# Shaping a nanobody against a DUF1902 protein

The target is a DUF1902 domain-containing protein from Bacillota, or possibly one domain of it. Its binding site is mostly strands and loops, mixing aromatic and acidic side chains.

Target sequence: MKKIKIFLDYQCCPLWAYDEEGELICNELIDELKNETEIEEILDDIQNTYDSLFVDNDIYFEYQGFENEEEKDAFLRKISRVIDLIQLKVGGIYIVENKVNV

Starting nanobody: QVQLVESGGGMVQPGGSLRLSCAASGFTLSRHMMSWVRRAPGKGPEWVSTIFTIGDDSDYADSVKGRFTISRDNAKNTLYLQMNSLKPEDTALYYCAKLGPYRSLGLDYWGQGTQVTVSS

Predicted structure:
């Protein structure tokens, strides 16, 4: 089966799609999900939130993380929700893995 | 002004090793996800390996797992691919690529490539 890994890196979509041979094919919303506005919006929000945890200017590049556990927990629930939605839509075609570590 | 310059390719016998280098200029390599991609004669691009920004975690195509190692030296702003146990199937033009948020596989910038030829 094809595979979706959900994980975070700076300025990247959280969705990483792999073919049956284990080759990375895209880092964006897959065609099977292109009409799923809620999934797209949650993924965009996840990316924006994660990117906001970095200082990135001409002098400094630094991951600062979440200021408090309440914000971190809310973020992780958002990750879990989008994974559930993705699994509901494409879980028969893709194995969906949660690889998030914040 | 972003430039990627690959080097270290050459001819090698099956079972041999090569180390490819990718010198980056115009950006700080450690702030971006970086990948190796290869193109065999008559084929389109094939993803080989990616090194991620946080934690220097890496991922590999199944065809190269256990044989290839991606790494970087941030002080030299240079990406590496250590290729061991080379096979004729690894013959290709190898590119390093800067992945970005605007494209699949982040193929915004490519170098000119370095040729790897594995034959008897």
């Amino acid at each position: 089966m094809k595979k979706i890994k959900i994980f975070l890196d700076y300025q990247c979509c959280p969705l990483w799609a792999y073919d049956e041979e284990g080759e990375l094919i895209c880092n964006e919303l897959i065609d099977e999900l292109k009409n799923e506005t809620e999934i797209e919006e949650i993924l965009d929000d996840i990316q924006n939130t994660y990117d906001s945890l970095f200082v990135d200017n001409d002098i400094y590049f630094e991951y600062q993380g979440f200021e408090n556990e309440e914000e971190k927990d809310a973020f992780l629930r958002k990750i879990s929700r989008v994974i559930d939605l993705i699994q509901l839509k494409v879980g028969g075609i893709y194995i969906v893995e949660n690889k998030v570590n914040v | 002004q972003v430039q990627l310059v690959e080097s270290g390719g050459g001819m090698v016998q099956p079972g041999g090793s090569l180390r490819l280098s990718c010198a980056a200029s115009g950006f700080t390599l450690s702030r971006h996800m970086m990948s190796w991609v290869r193109r065999a004669p008559g084929k389109g691009p094939e993803w080989v390996s990616t090194i991620f920004t946080i934690g220097d975690d890496s991922d590999y195509a199944d065809s190269v797992k256990g044989r290839f190692t991606i790494s970087r030296d941030n002080a030299k702003n240079t990406l590496y691919l250590q290729m061991n146990s080379l096979k004729p199937e690894d013959t290709a033009l190898y590119y390093c690529a800067k992945l970005g948020p605007y494209r699949s596989l982040g193929l915004d910038y490519w170098g000119q490539g370095t040729q790897v030829t594995v034959s008897s």

Numbering is sequential along each chain. Nothing here is measured: all structures and binding outcomes are computed.

Initially, the binder's CDR2 surrounds target D9, with F52 also lying against target F7 and W16. In CDR1, R31 forms a salt bridge with target D56, while CDR3 meets target L24, C26 and E28. Each trial mutates the reference, meaning the best nanobody so far.

## Trial 1

S30P, F52M and I54A give what is expected to be a weaker binder. No reliable pose emerges, so the new contacts are unknown. Losing the ring against target F7 and W16, or shortening the side chain against target F54, may cost packing.

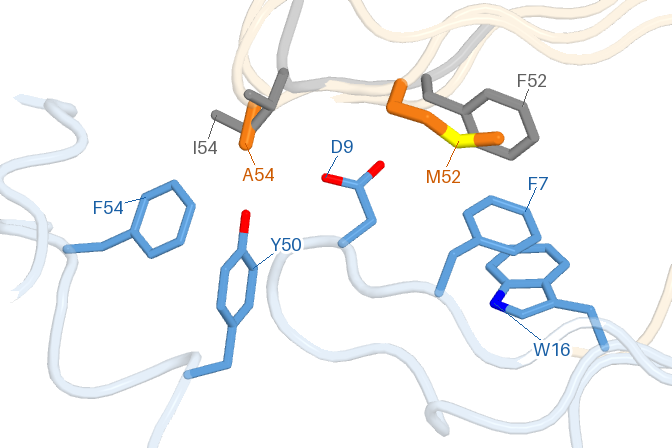
F52M and I54A (old side chains gray, new orange) beside target F7, D9, W16 and F54 (blue). Throughout, dashed lines are the polar contacts of just the one model drawn; only those that persist from model to model count as bonds in the text.

## Trial 2

With R31M, I54L and S104K, a weaker binder is expected. Its placement is uncertain, but neutral methionine cannot reproduce R31's salt bridge to target D56, and lysine replaces a serine that hydrogen-bonds to target E28.

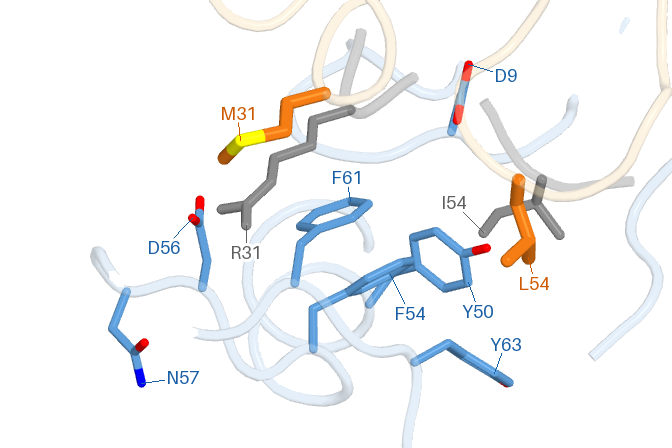
R31M and I54L near target F54, D56, N57 and F61.

## Trial 3

R31K, M33W, F52M and I54R are expected to make a weaker binder. The model settles on no dependable pose. Lysine preserves the charge facing target D56, but both residues packing against target W16 change shape, and a charge replaces the hydrophobic partner of target F54.

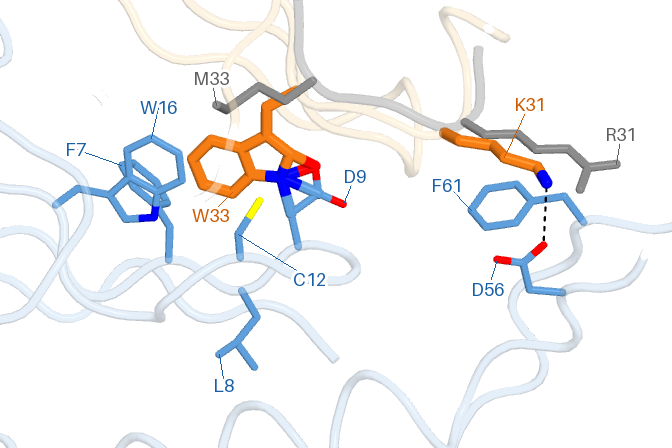
R31K and M33W with target W16, D56 and F61.

## Trial 4

The variant carrying T50V, F52H and I54F is expected to be a weaker binder. Its contacts cannot be assigned confidently. T50 only grazes target L24, whereas F52 covers target F7 and W16, a surface that may suit the smaller, more polar histidine less well.

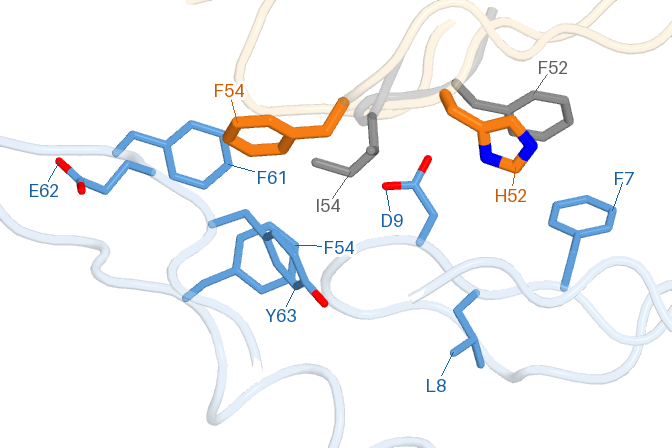
I54F and F52H among target F7, D9, F54 and Y63.

## Trial 5

T53K, D59Q and S104N yield a much weaker predicted binder, with no trustworthy pose. The original residues hydrogen-bond to target D9, Y18 and E28, respectively, and D59 also pairs with target K5. Longer replacements may miss that polar geometry.

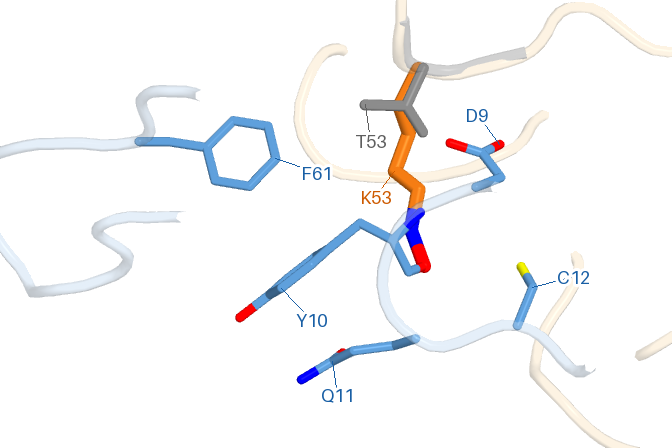
T53K beside target D9, Y10 and F61.

## Trial 6

Combining S30T, M33E and F52D is expected to produce a much weaker binder. The pose is unresolved, but two hydrophobic partners of target W16 become acids, which could sacrifice packing and repel target D9.

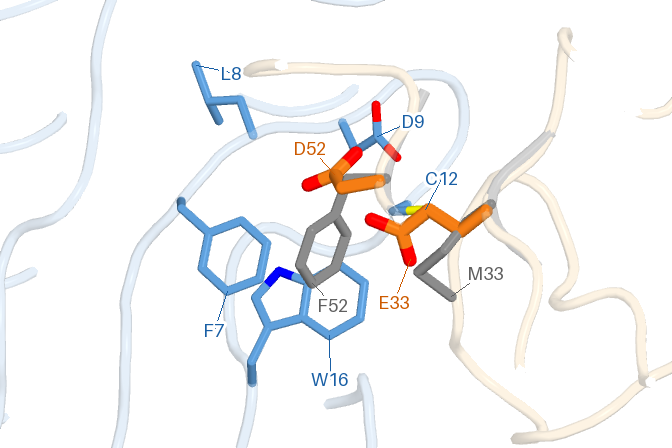
F52D and M33E, laid onto the earlier design's pose, near target F7, D9 and W16.

## Trial 7

After T53I, I54P and S104G, the nanobody is expected to be a weaker binder. It cannot be placed reliably. The mutations remove hydroxyls that bond to target D9 and E28, and proline, lacking a backbone NH, may break position 54's bond to target D9.

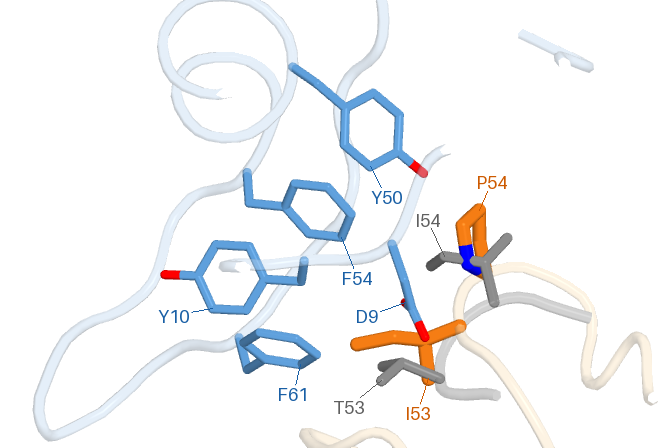
T53I and I54P with target D9, Y10, F54 and F61.

## Trial 8

M33A, L99I and S104G give what is expected to be a stronger binder, which becomes the reference. A33 gives up packing against target W16, while I99 picks it up where leucine had no steady contact. G104 hydrogen-bonds through its backbone to target N27 and E28, and binder R103 gains a salt bridge to target E40. Glycine's flexibility may help CDR3 settle, though no mutation can be credited alone.

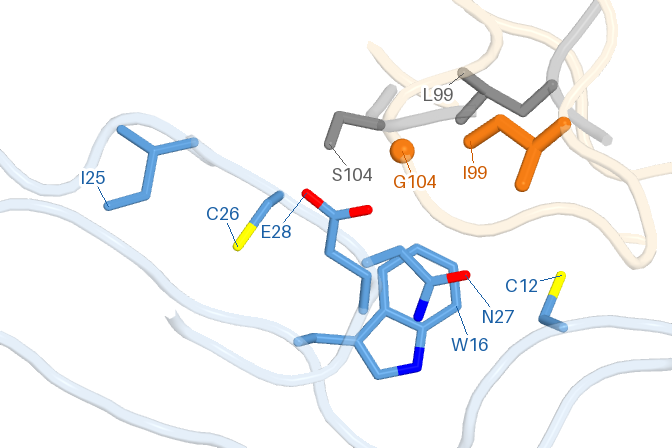
S104G and L99I beside target W16, N27 and E28.

## Trial 9

With S30I, F52M, T53Q and D59G, a much weaker binder is expected. No convincing pose remains. Possible costs include losing F52's ring, D59's hydrogen bond to target Y18, and T53's compact fit beside target D9.

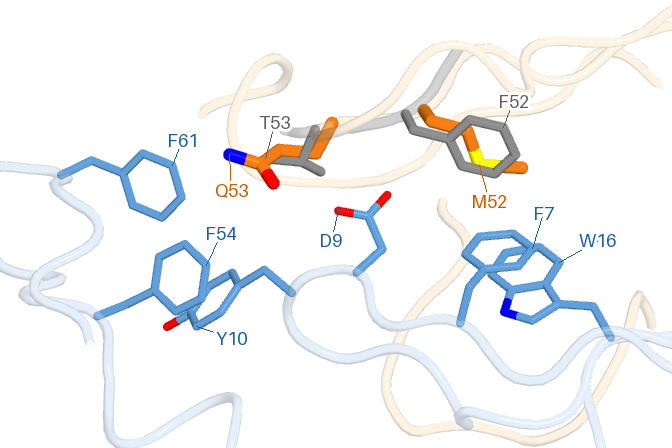
T53Q and F52M near target F7, D9, W16 and F61.

## Trial 10

I54P, P101A and G104L are expected to make a weaker binder. P54 loses the backbone bond to target D9 and the packing against target F54. L104 loses the bonds to target N27 and E28, and binder R103's salt bridge to target E40 disappears. Both loops thus seem less firmly anchored.

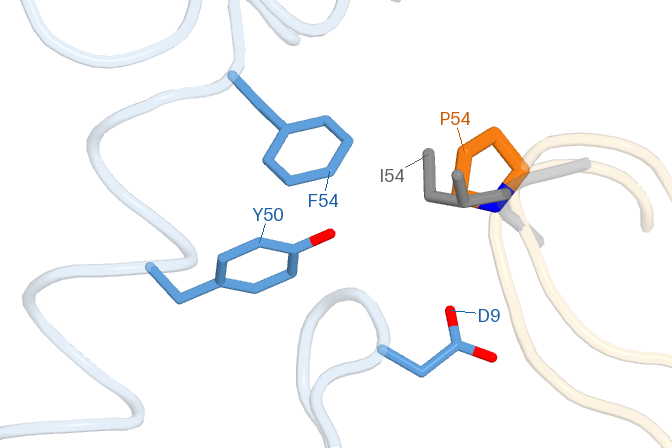
I54P beside target D9, Y50 and F54.

## Trial 11

The variant with A33P, T53I, P101G and R103G is expected to be a weaker binder. P33 packs against target D9 and C12, and I53 adds contact with target Y10. However, target D9 loses hydrogen bonds to the binder's T53 side chain and I54 backbone, and R103's salt bridges to target E40 and D44 vanish. The added packing apparently does not compensate.

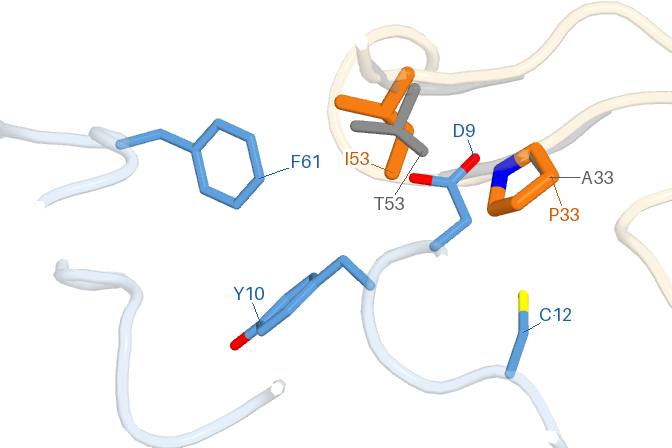
T53I and A33P among target D9, Y10, C12 and F61.

## Trial 12

R31T, I99W, G100H and G104Y yield a weaker predicted binder. T31 still touches target F61 but forfeits arginine's bonds to target D56 and N57. W99 reaches more of the target, yet Y104 trades backbone hydrogen bonds for packing against target E28, and binder L105 leaves target L24. The bulky rings may displace CDR3.

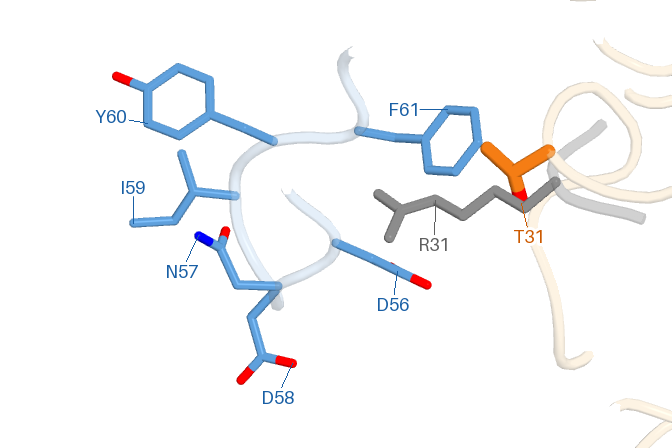
R31T with target D56, N57 and F61.

## Trial 13

Combining T53V, I54M and R103G is expected to produce a stronger binder, and all three carry forward. Valine, similar in size to threonine, exchanges a side-chain hydrogen bond for packing against target D9 and Y10. Methionine keeps target F54 and extends to target Y63. Both positions retain their backbone bonds to target D9.

R103's salt bridges disappear here as in trial 11, so a better CDR2 fit may explain the difference, although positions 33 and 101 also differ.

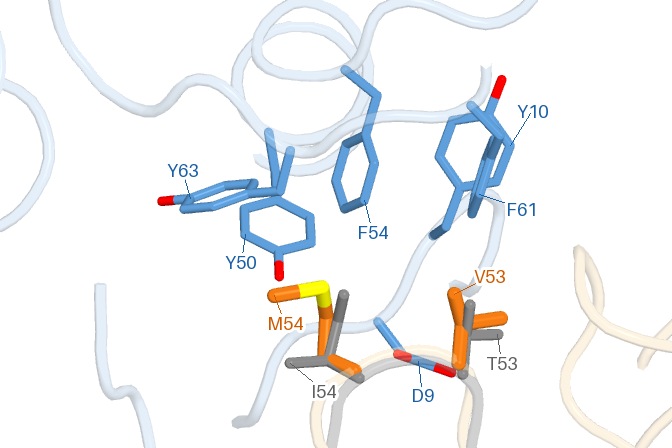
T53V and I54M beside target D9, Y10, F54 and Y63.

## Trial 14

With G55N, I99R, P101G and Y102S, a stronger binder is expected, making this the new reference. R99 stays against target W16 and adds a hydrogen bond to target N27, as its long stem and polar tip allow. The other mutated residues make little or no contact and may influence loop shape.

Elsewhere, binder G104 recovers backbone bonds to target N27 and E28 that had lapsed in the previous reference. Binder D62 meets target E21, while binder D59 loses its salt bridge to target K5.

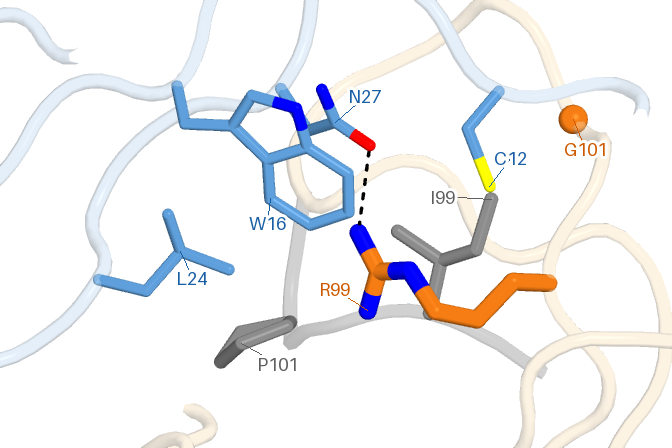
I99R and P101G with target C12, W16, L24 and N27.

## Trial 15

D57R, R99I and G100D give what is expected to be a weaker binder. R57 gains contact with target F7, but I99 cannot make arginine's hydrogen bond to target N27. D100 merely brushes target Q11, and its charge may be unwelcome on this acidic target.

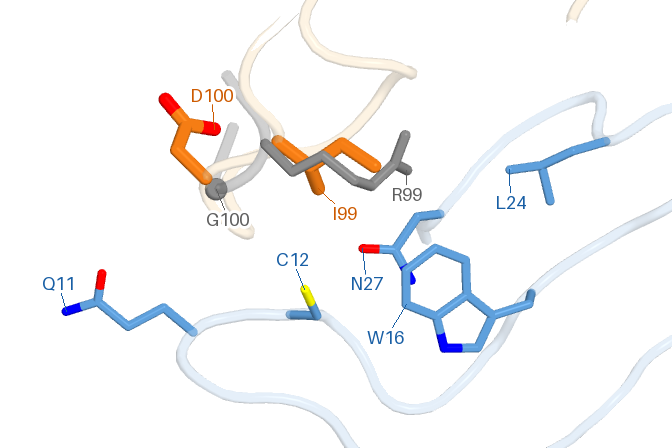
R99I and G100D near target Q11, W16 and N27.

## Trial 16

After D59Y, R99Y, G103A and G104L, the nanobody is expected to be a weaker binder. A103 finds target D44 and Q47, and L104 finds target E40, but positions 99 and 104 lose their hydrogen bonds. Binder W47 and L105 also release target Y18 and L24, respectively, suggesting a shift away from useful contacts.

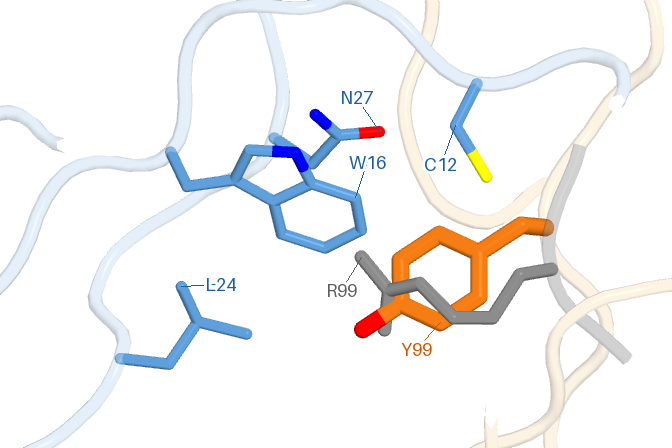
R99Y among target C12, W16, L24 and N27.

## Trial 17

R99I, S102F and G106L are expected to make a weaker binder. F102 gains packing against target C13, E28 and D44, and binder G101 forms a backbone bond with target Q11. Target N27, however, loses its hydrogen bonds to binder positions 99 and 104, which may outweigh those gains.

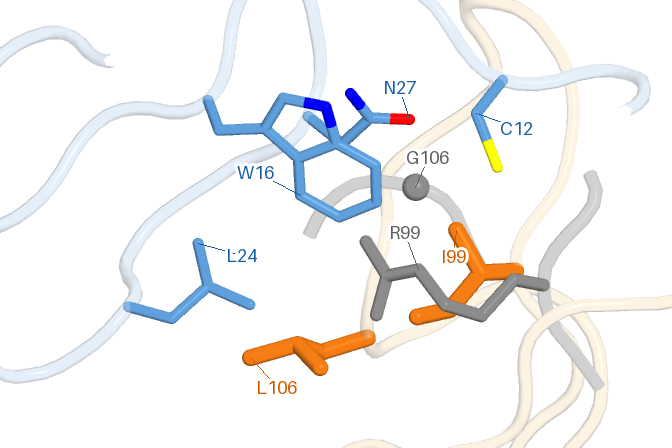
R99I and G106L beside target W16, L24 and N27.

## Trial 18

V53H, R99H and G103P yield a much weaker predicted binder. The histidines hydrogen-bond to target D9 and N27, respectively, and P103 makes new contacts, including target L29 and L43. Yet binder M54 loses both its backbone bond to target D9 and its packing against target Y63, perhaps because the larger H53 pushes it aside.

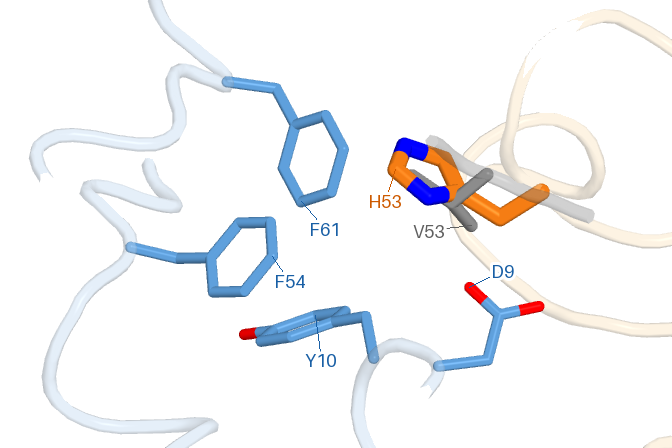
V53H with target D9, Y10, F54 and F61.

## The resulting design

The best design comes from trial 14 and is expected to be a much stronger binder than the start, with a confidently modelled interface. It carries M33A, T53V, I54M, G55N, L99R, P101G, Y102S, R103G and S104G.

Final nanobody: QVQLVESGGGMVQPGGSLRLSCAASGFTLSRHAMSWVRRAPGKGPEWVSTIFVMNDDSDYADSVKGRFTISRDNAKNTLYLQMNSLKPEDTALYYCAKRGGSGGLGLDYWGQGTQVTVSS

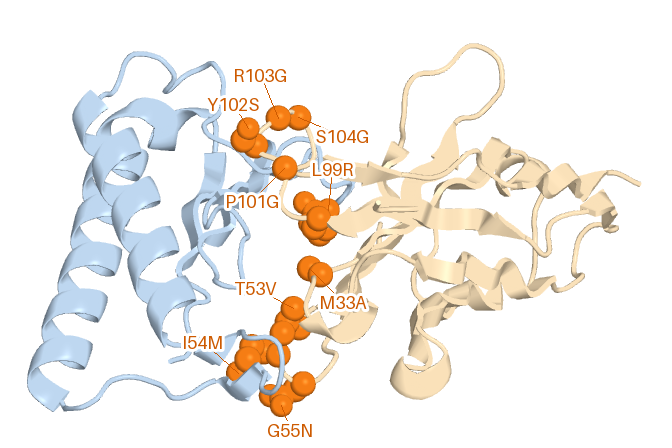
The final complex, with the target pale blue, the binder pale orange and side chains that differ from the start as orange spheres.

## What this target wants

Because mutations come in groups, individual preferences are inferences. The predictions favor a CDR2 that holds target D9 through its backbone while covering nearby aromatics: phenylalanine at 52, compact valine at 53 and flexible, hydrophobic methionine at 54.

In CDR3, they favor arginine at 99 to span target W16 and N27, glycine at 104 for backbone bonds to target N27 and E28, and leucine at 105 against target L24. Binder R31 supplies a positive charge for target D56, and framework W47 offers a broad ring to target Y18 and L24.

The predictions discourage acids near target D9 and W16 and, in the binder, large polar residues at 53, proline at 54 and bulk at 104. Extra packing tends not to help when it costs backbone hydrogen bonds.